User: The target is small ribosomal subunit protein bS20 from the Bacteroidota/Chlorobiota group.

Target sequence: MPQHASAVKRVRQSAARRLRNREHRSRMRTMVKRLLQTEDASVAKDLYPETQAYLDRLVTKGIIHRNKSAHYKSQISLHLNKVAR

Starting antibody Fv, numbered sequentially along each chain: VH: QVQLQQSGPRLVRPSQTLSLTCAISGDSVSSSGVAWSWIRQSPSRGLEWLGRTYYRSRWNNDYAVSVKSRITVNPDTSRNQFTLQLNSVTPEDTALYYCARQQIEGGTIDGGPLMYWGQGTLVTVSS VL: QSALTQPASVSGSPGQSITISCTGTSSEIDDYSEFNWYQQHPDKAPKVLLYEDSKRASGVSSRFSGSKSGNTASLTISGLQAEDQADYHCSSPDWLGDDVFGGGTKLTVL

Model: All structures and binding outcomes here are computed predictions, not measurements.

User: What does light S26G/S27D/E52R do in the first round?

Model: Light S26 makes a backbone hydrogen bond to target K68, S27 grazes target H71, and E52 forms a salt bridge with target R18. Predicted affinity is about the same, so the start remains the baseline. Both bonds disappear, D27 brushes target K68 and H71, and R52 sits near the like-charged target R22. Those bonds may be dispensable, or the substitutions may offset each other.

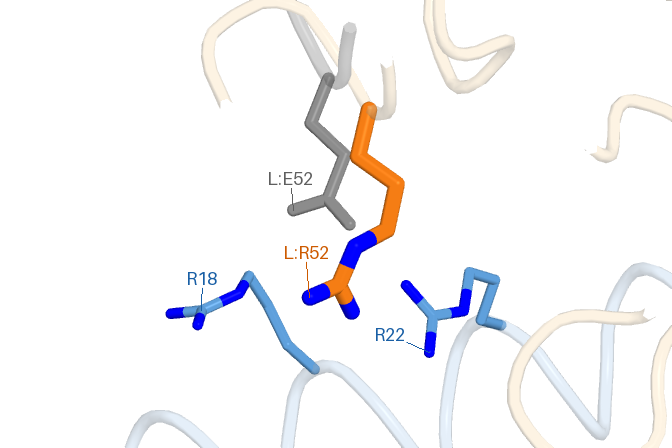
Light E52R near target R18 and R22, with the old side chain gray, the new one orange and target residues blue. Throughout, dashed lines are the polar contacts of just the one model drawn; the text goes by what most predictions agree on, which may be fewer bonds.

User: And light I29V/L96F?

Model: Light I29 skims target K68, while L96 rests against target K33. The pair is predicted to weaken binding. No reliable pose emerges, leaving the cause open.

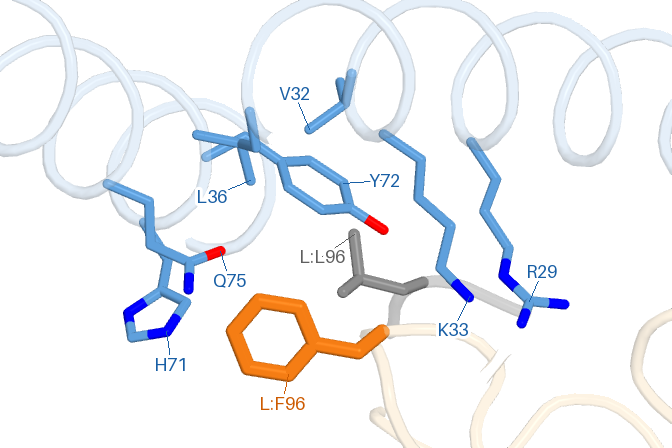
Light L96F beside target V32, K33 and L36.

User: What about light I29W/D94Y/L96F?

Model: Besides those same positions, this changes light D94, which grazes target R29. Predicted affinity is lower. The complex cannot be placed confidently, though three added aromatic side chains could crowd the interface.

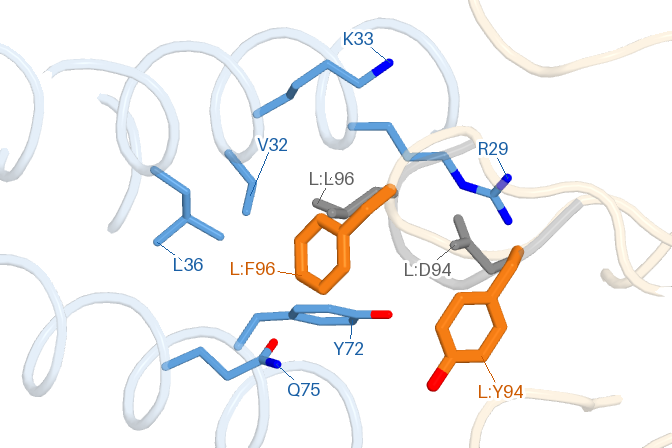
Light D94Y/L96F near target R29, K33 and L36.

User: How does heavy D110R fare?

Model: Heavy D110, in CDR-H3, forms a salt bridge with target R29. The variant is a poorer predicted binder. Its pose is uncertain, but reversing the charge probably turns attraction into repulsion.

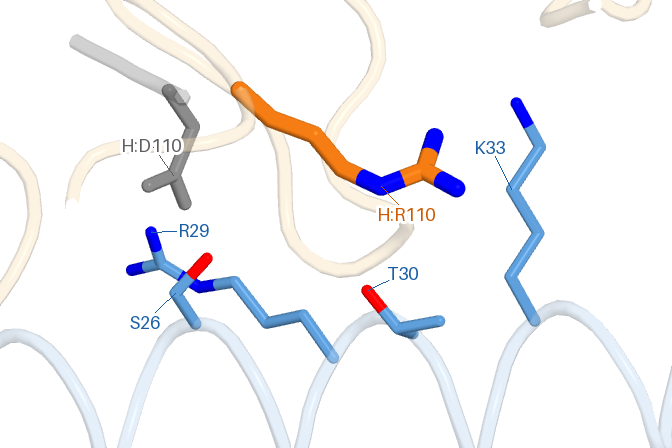
Heavy D110R near target S26 and R29.

User: And light S27G/S33W/G97R?

Model: Light S33 hydrogen-bonds to target R29, while S27 and G97 brush target H71 and R29 respectively. Together they are predicted to weaken binding. Without a dependable pose, added bulk and positive charge near that arginine are only suspects.

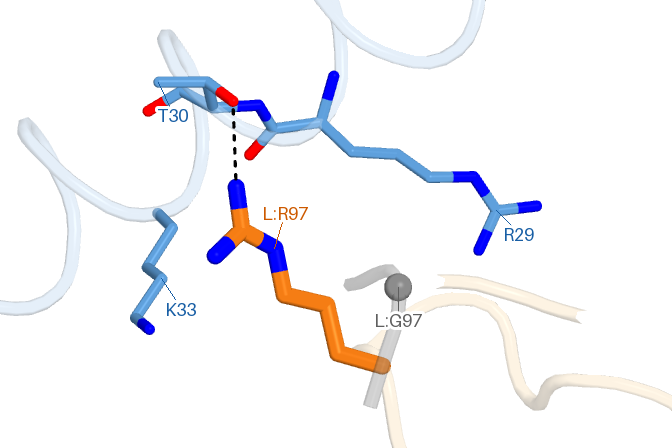
Light G97R near target R29, T30 and K33.

User: What happens with heavy G107S plus light W95L?

Model: Heavy G107 skims target E23 and S26. Light W95, in CDR-L3, lies against target L36, H71, Y72 and Q75, with a backbone hydrogen bond to Y72. Predicted affinity is higher, making this the baseline.

Light L95 keeps that bond and contacts target K68 and Y72, while light L96 reaches target L36. Heavy S107 and I109 gain backbone hydrogen bonds to target E23 and S26 respectively, though light D30 loses its bond to target Y72. The smaller leucine may let the loops settle differently.

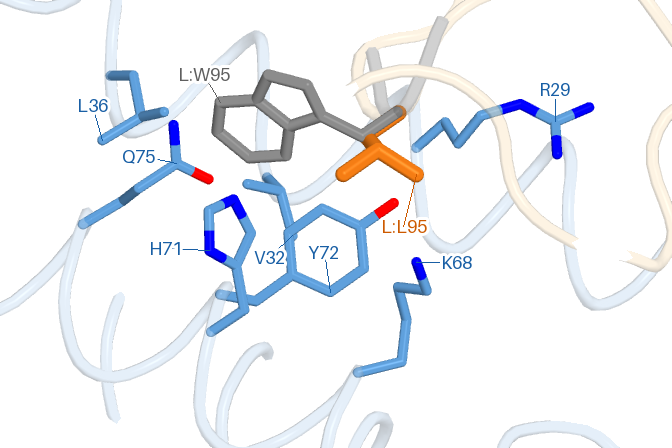
Light W95L among target L36, K68, H71 and Y72.

User: What does heavy I109L do?

Model: Heavy I109 makes that backbone bond to target S26. Predicted affinity is far lower. No trustworthy pose shows why, but isoleucine's branching near the backbone may support the loop's shape.

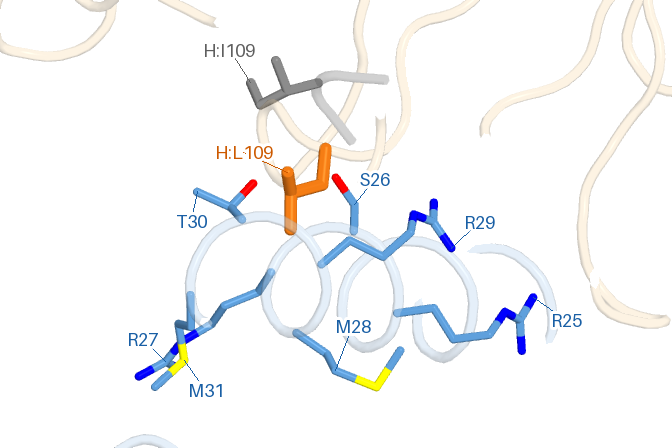
Heavy I109L, overlaid on the earlier pose, near target S26 and R29.

User: And heavy T108I with light D98I?

Model: Heavy T108 sits against target R22 and S26, and light D98 pairs with target K33. This is a much poorer predicted binder. Its contacts are unresolved; losing the salt bridge is a plausible cause, though neither substitution is isolated.

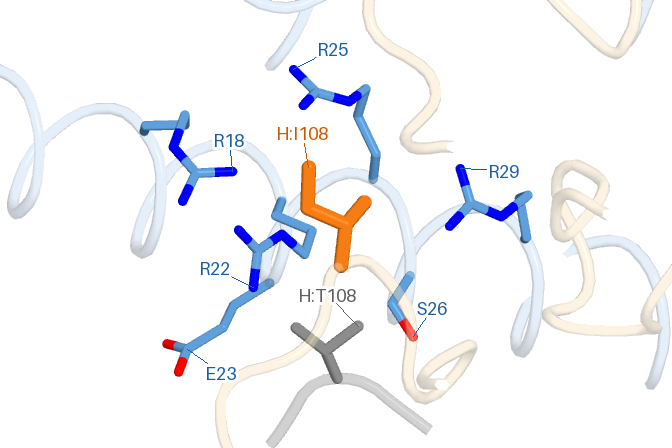
Heavy T108I, overlaid on the earlier pose, near target R22 and S26.

User: How about light D30N?

Model: Light D30, in CDR-L1, rests against target K68. The substitution is predicted to weaken binding greatly. No clear pose results, but asparagine is similar in size and neutral, suggesting that the charge matters.

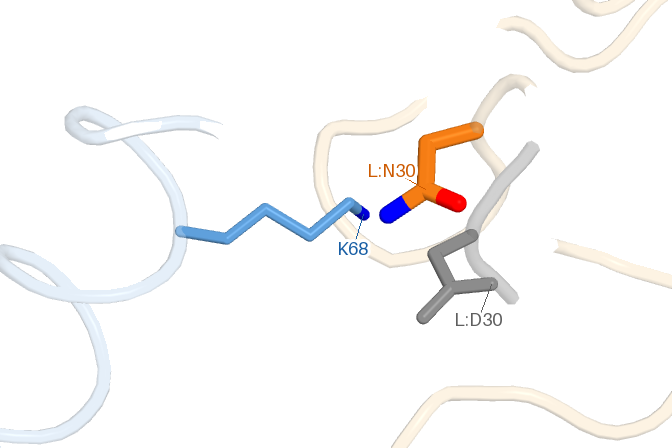
Light D30N beside target K68.

User: And light Y32F/L96I?

Model: Light Y32 contacts target R25, and L96 nestles against target V32, K33 and L36. Predicted affinity is much lower. With the geometry uncertain, either the missing hydroxyl or the altered branching could be responsible.

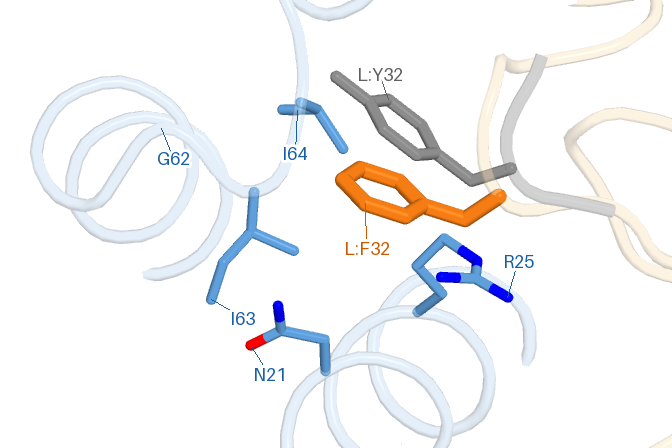
Light Y32F near target R25, I63 and I64.

User: What about light D30Y?

Model: This again replaces the aspartate against target K68. It gives a far poorer predicted binder. There is no reliable structure, but both replacements remove negative charge beside a lysine, a likely shared cause.

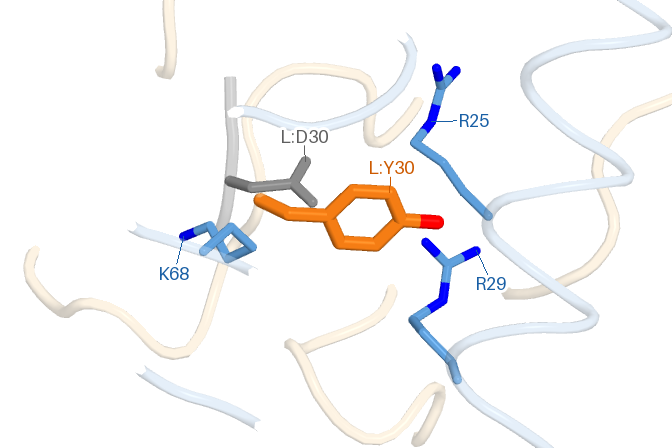
Light D30Y, overlaid on the earlier pose, near target R25, R29 and K68.

User: What does heavy S107G do?

Model: Heavy S107 has a backbone hydrogen bond to target E23. Restoring glycine is predicted to strengthen binding, and this becomes the baseline. The bond persists, so contacts do not explain the gain. Only light W95L now differs from the start, which credits it with the earlier improvement.

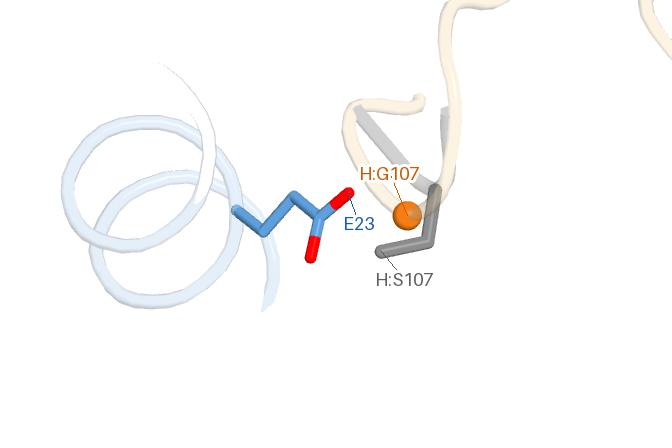
Heavy S107G beside target E23.

User: And a round with heavy G33N/T108V plus light L95E?

Model: Heavy G33 has no stable target contact, and heavy T108 lies against target R22 and S26. Light L95 contacts target K68 and Y72, with a backbone bond to the latter. Predicted affinity is far higher, and all three substitutions enter the baseline.

Light E95 keeps the target Y72 contacts, forms a salt bridge with target K68, and hydrogen-bonds to target H71 and Q75. Heavy V108 rests against target R22 and E23, while heavy N33 stays unengaged. Elsewhere, heavy D110 bonds to target S26, light Y32 bonds to the backbone of target H65, and light E34 meets target R22. Glutamate plausibly suits its basic, polar surroundings better than leucine, though its contribution is not isolated.

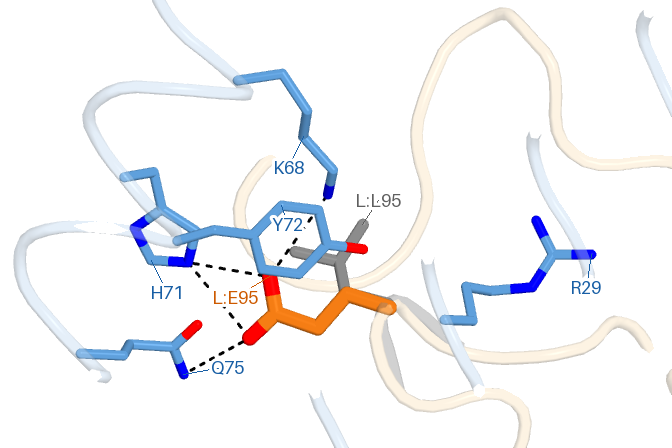
Light L95E among target K68, H71, Y72 and Q75.

User: How does heavy V108W with light L96Y/G97A fare?

Model: Heavy V108 contacts target R22 and E23, light L96 covers target V32, K33 and L36, and light G97 grazes target R29. The combination is predicted to weaken binding sharply.

Heavy W108 adds target S26 and light A97 presses against target R29, but light Y96 loses target K33. Heavy E105 also leaves target L19, and light E95 loses its bond to target Q75. The larger side chains may displace useful neighbors.

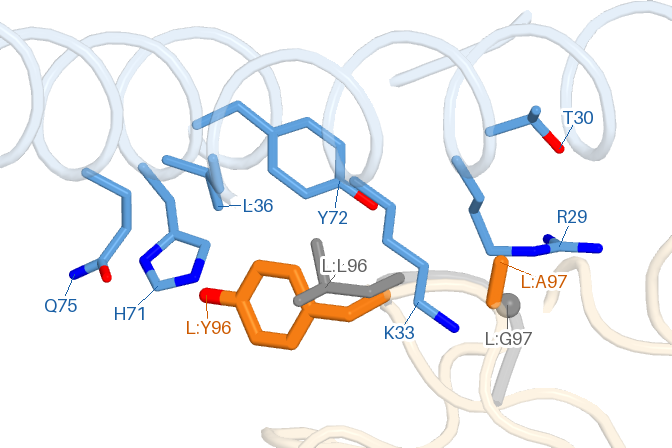
Light L96Y/G97A near target R29, K33 and L36.

User: What about heavy E105G with light P93S/E95Q?

Model: Heavy E105 lies against target L19 and pairs with target R22. Light P93 brushes target R29, and light E95 engages target K68, H71, Y72 and Q75. The result is a much poorer predicted binder.

Heavy G105 makes no lasting contact, while light S93 still brushes target R29. Light Q95 trades the target K68 salt bridge for a hydrogen bond and loses target Q75. Light E52 and L96 lose packing against target R22 and V32 respectively, and heavy R58 approaches the like-charged target R34. Removing two salt bridges probably contributes.

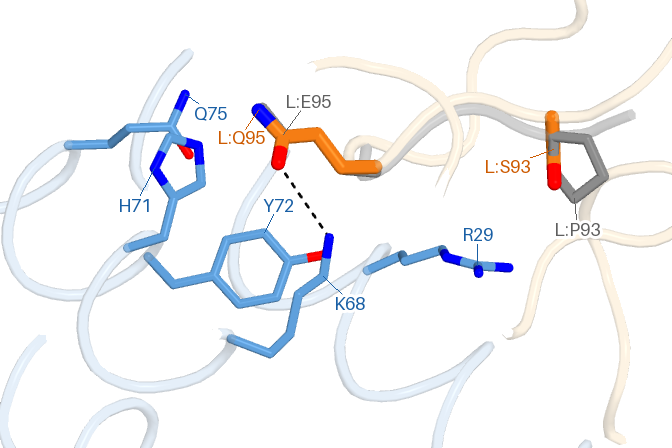
Light P93S/E95Q near target R29, K68, H71 and Q75.

User: And heavy E105Y/D110N with light E95Q?

Model: These acids pair with target R22, R29 and K68 respectively, and heavy D110 also bonds to target S26. Predicted affinity is far lower.

Heavy Y105 only skims the target, heavy N110 hydrogen-bonds to target R29, and light Q95 holds only target Y72. Light Y32 loses target I64 and H65, and light L96 loses target V32. Neutral polar groups seem unable to replace this set of charges.

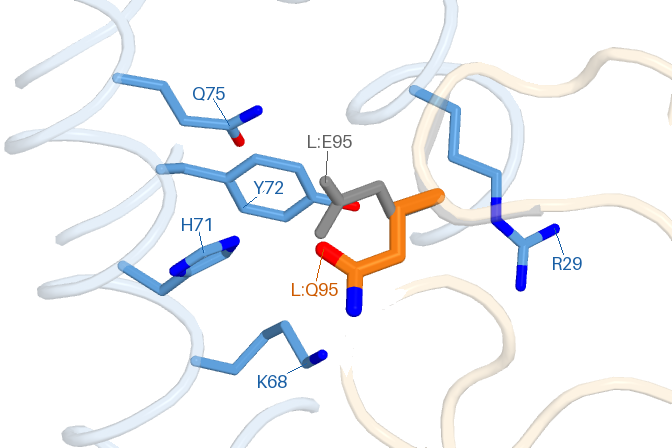
Light E95Q near target K68, H71, Y72 and Q75.

User: Which design is best overall?

Model: The best predicted binder comes from round thirteen and carries heavy G33N/T108V and light W95E relative to the start.

Its sequence: VH: QVQLQQSGPRLVRPSQTLSLTCAISGDSVSSSNVAWSWIRQSPSRGLEWLGRTYYRSRWNNDYAVSVKSRITVNPDTSRNQFTLQLNSVTPEDTALYYCARQQIEGGVIDGGPLMYWGQGTLVTVSS VL: QSALTQPASVSGSPGQSITISCTGTSSEIDDYSEFNWYQQHPDKAPKVLLYEDSKRASGVSSRFSGSKSGNTASLTISGLQAEDQADYHCSSPDELGDDVFGGGTKLTVL

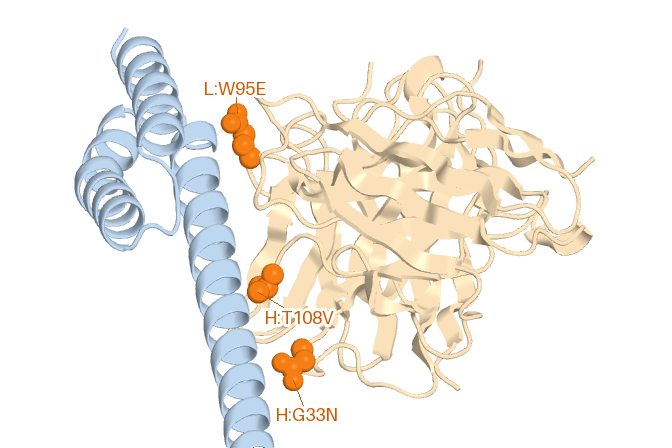
The final complex, with the target pale blue, the binder pale orange and side chains that differ from the start as orange spheres.

User: What does this target want from a binder?

Model: The predictions favor acids facing its basic helices: light E95 at target K68, heavy E105 at target R22, heavy D110 at target R29, and light D98 and heavy D62 at target K33. Light E34 and E52 both pair with target R18 and R22, although E52 appears replaceable in the starting design.

Between these charges, they favor modest hydrophobic side chains, with light L96 against target V32, K33 and L36, and heavy V108 against target R22 and E23. Light Y32 adds aromatic packing on target R25 and I64. Single substitutions support keeping light D30 and heavy G107, I109 and D110, whereas most other preferences rest on combined changes.

The predictions argue against neutralizing or reversing the central acids, crowding CDR-L3 with aromatic rings, and assuming that leucine and isoleucine are interchangeable.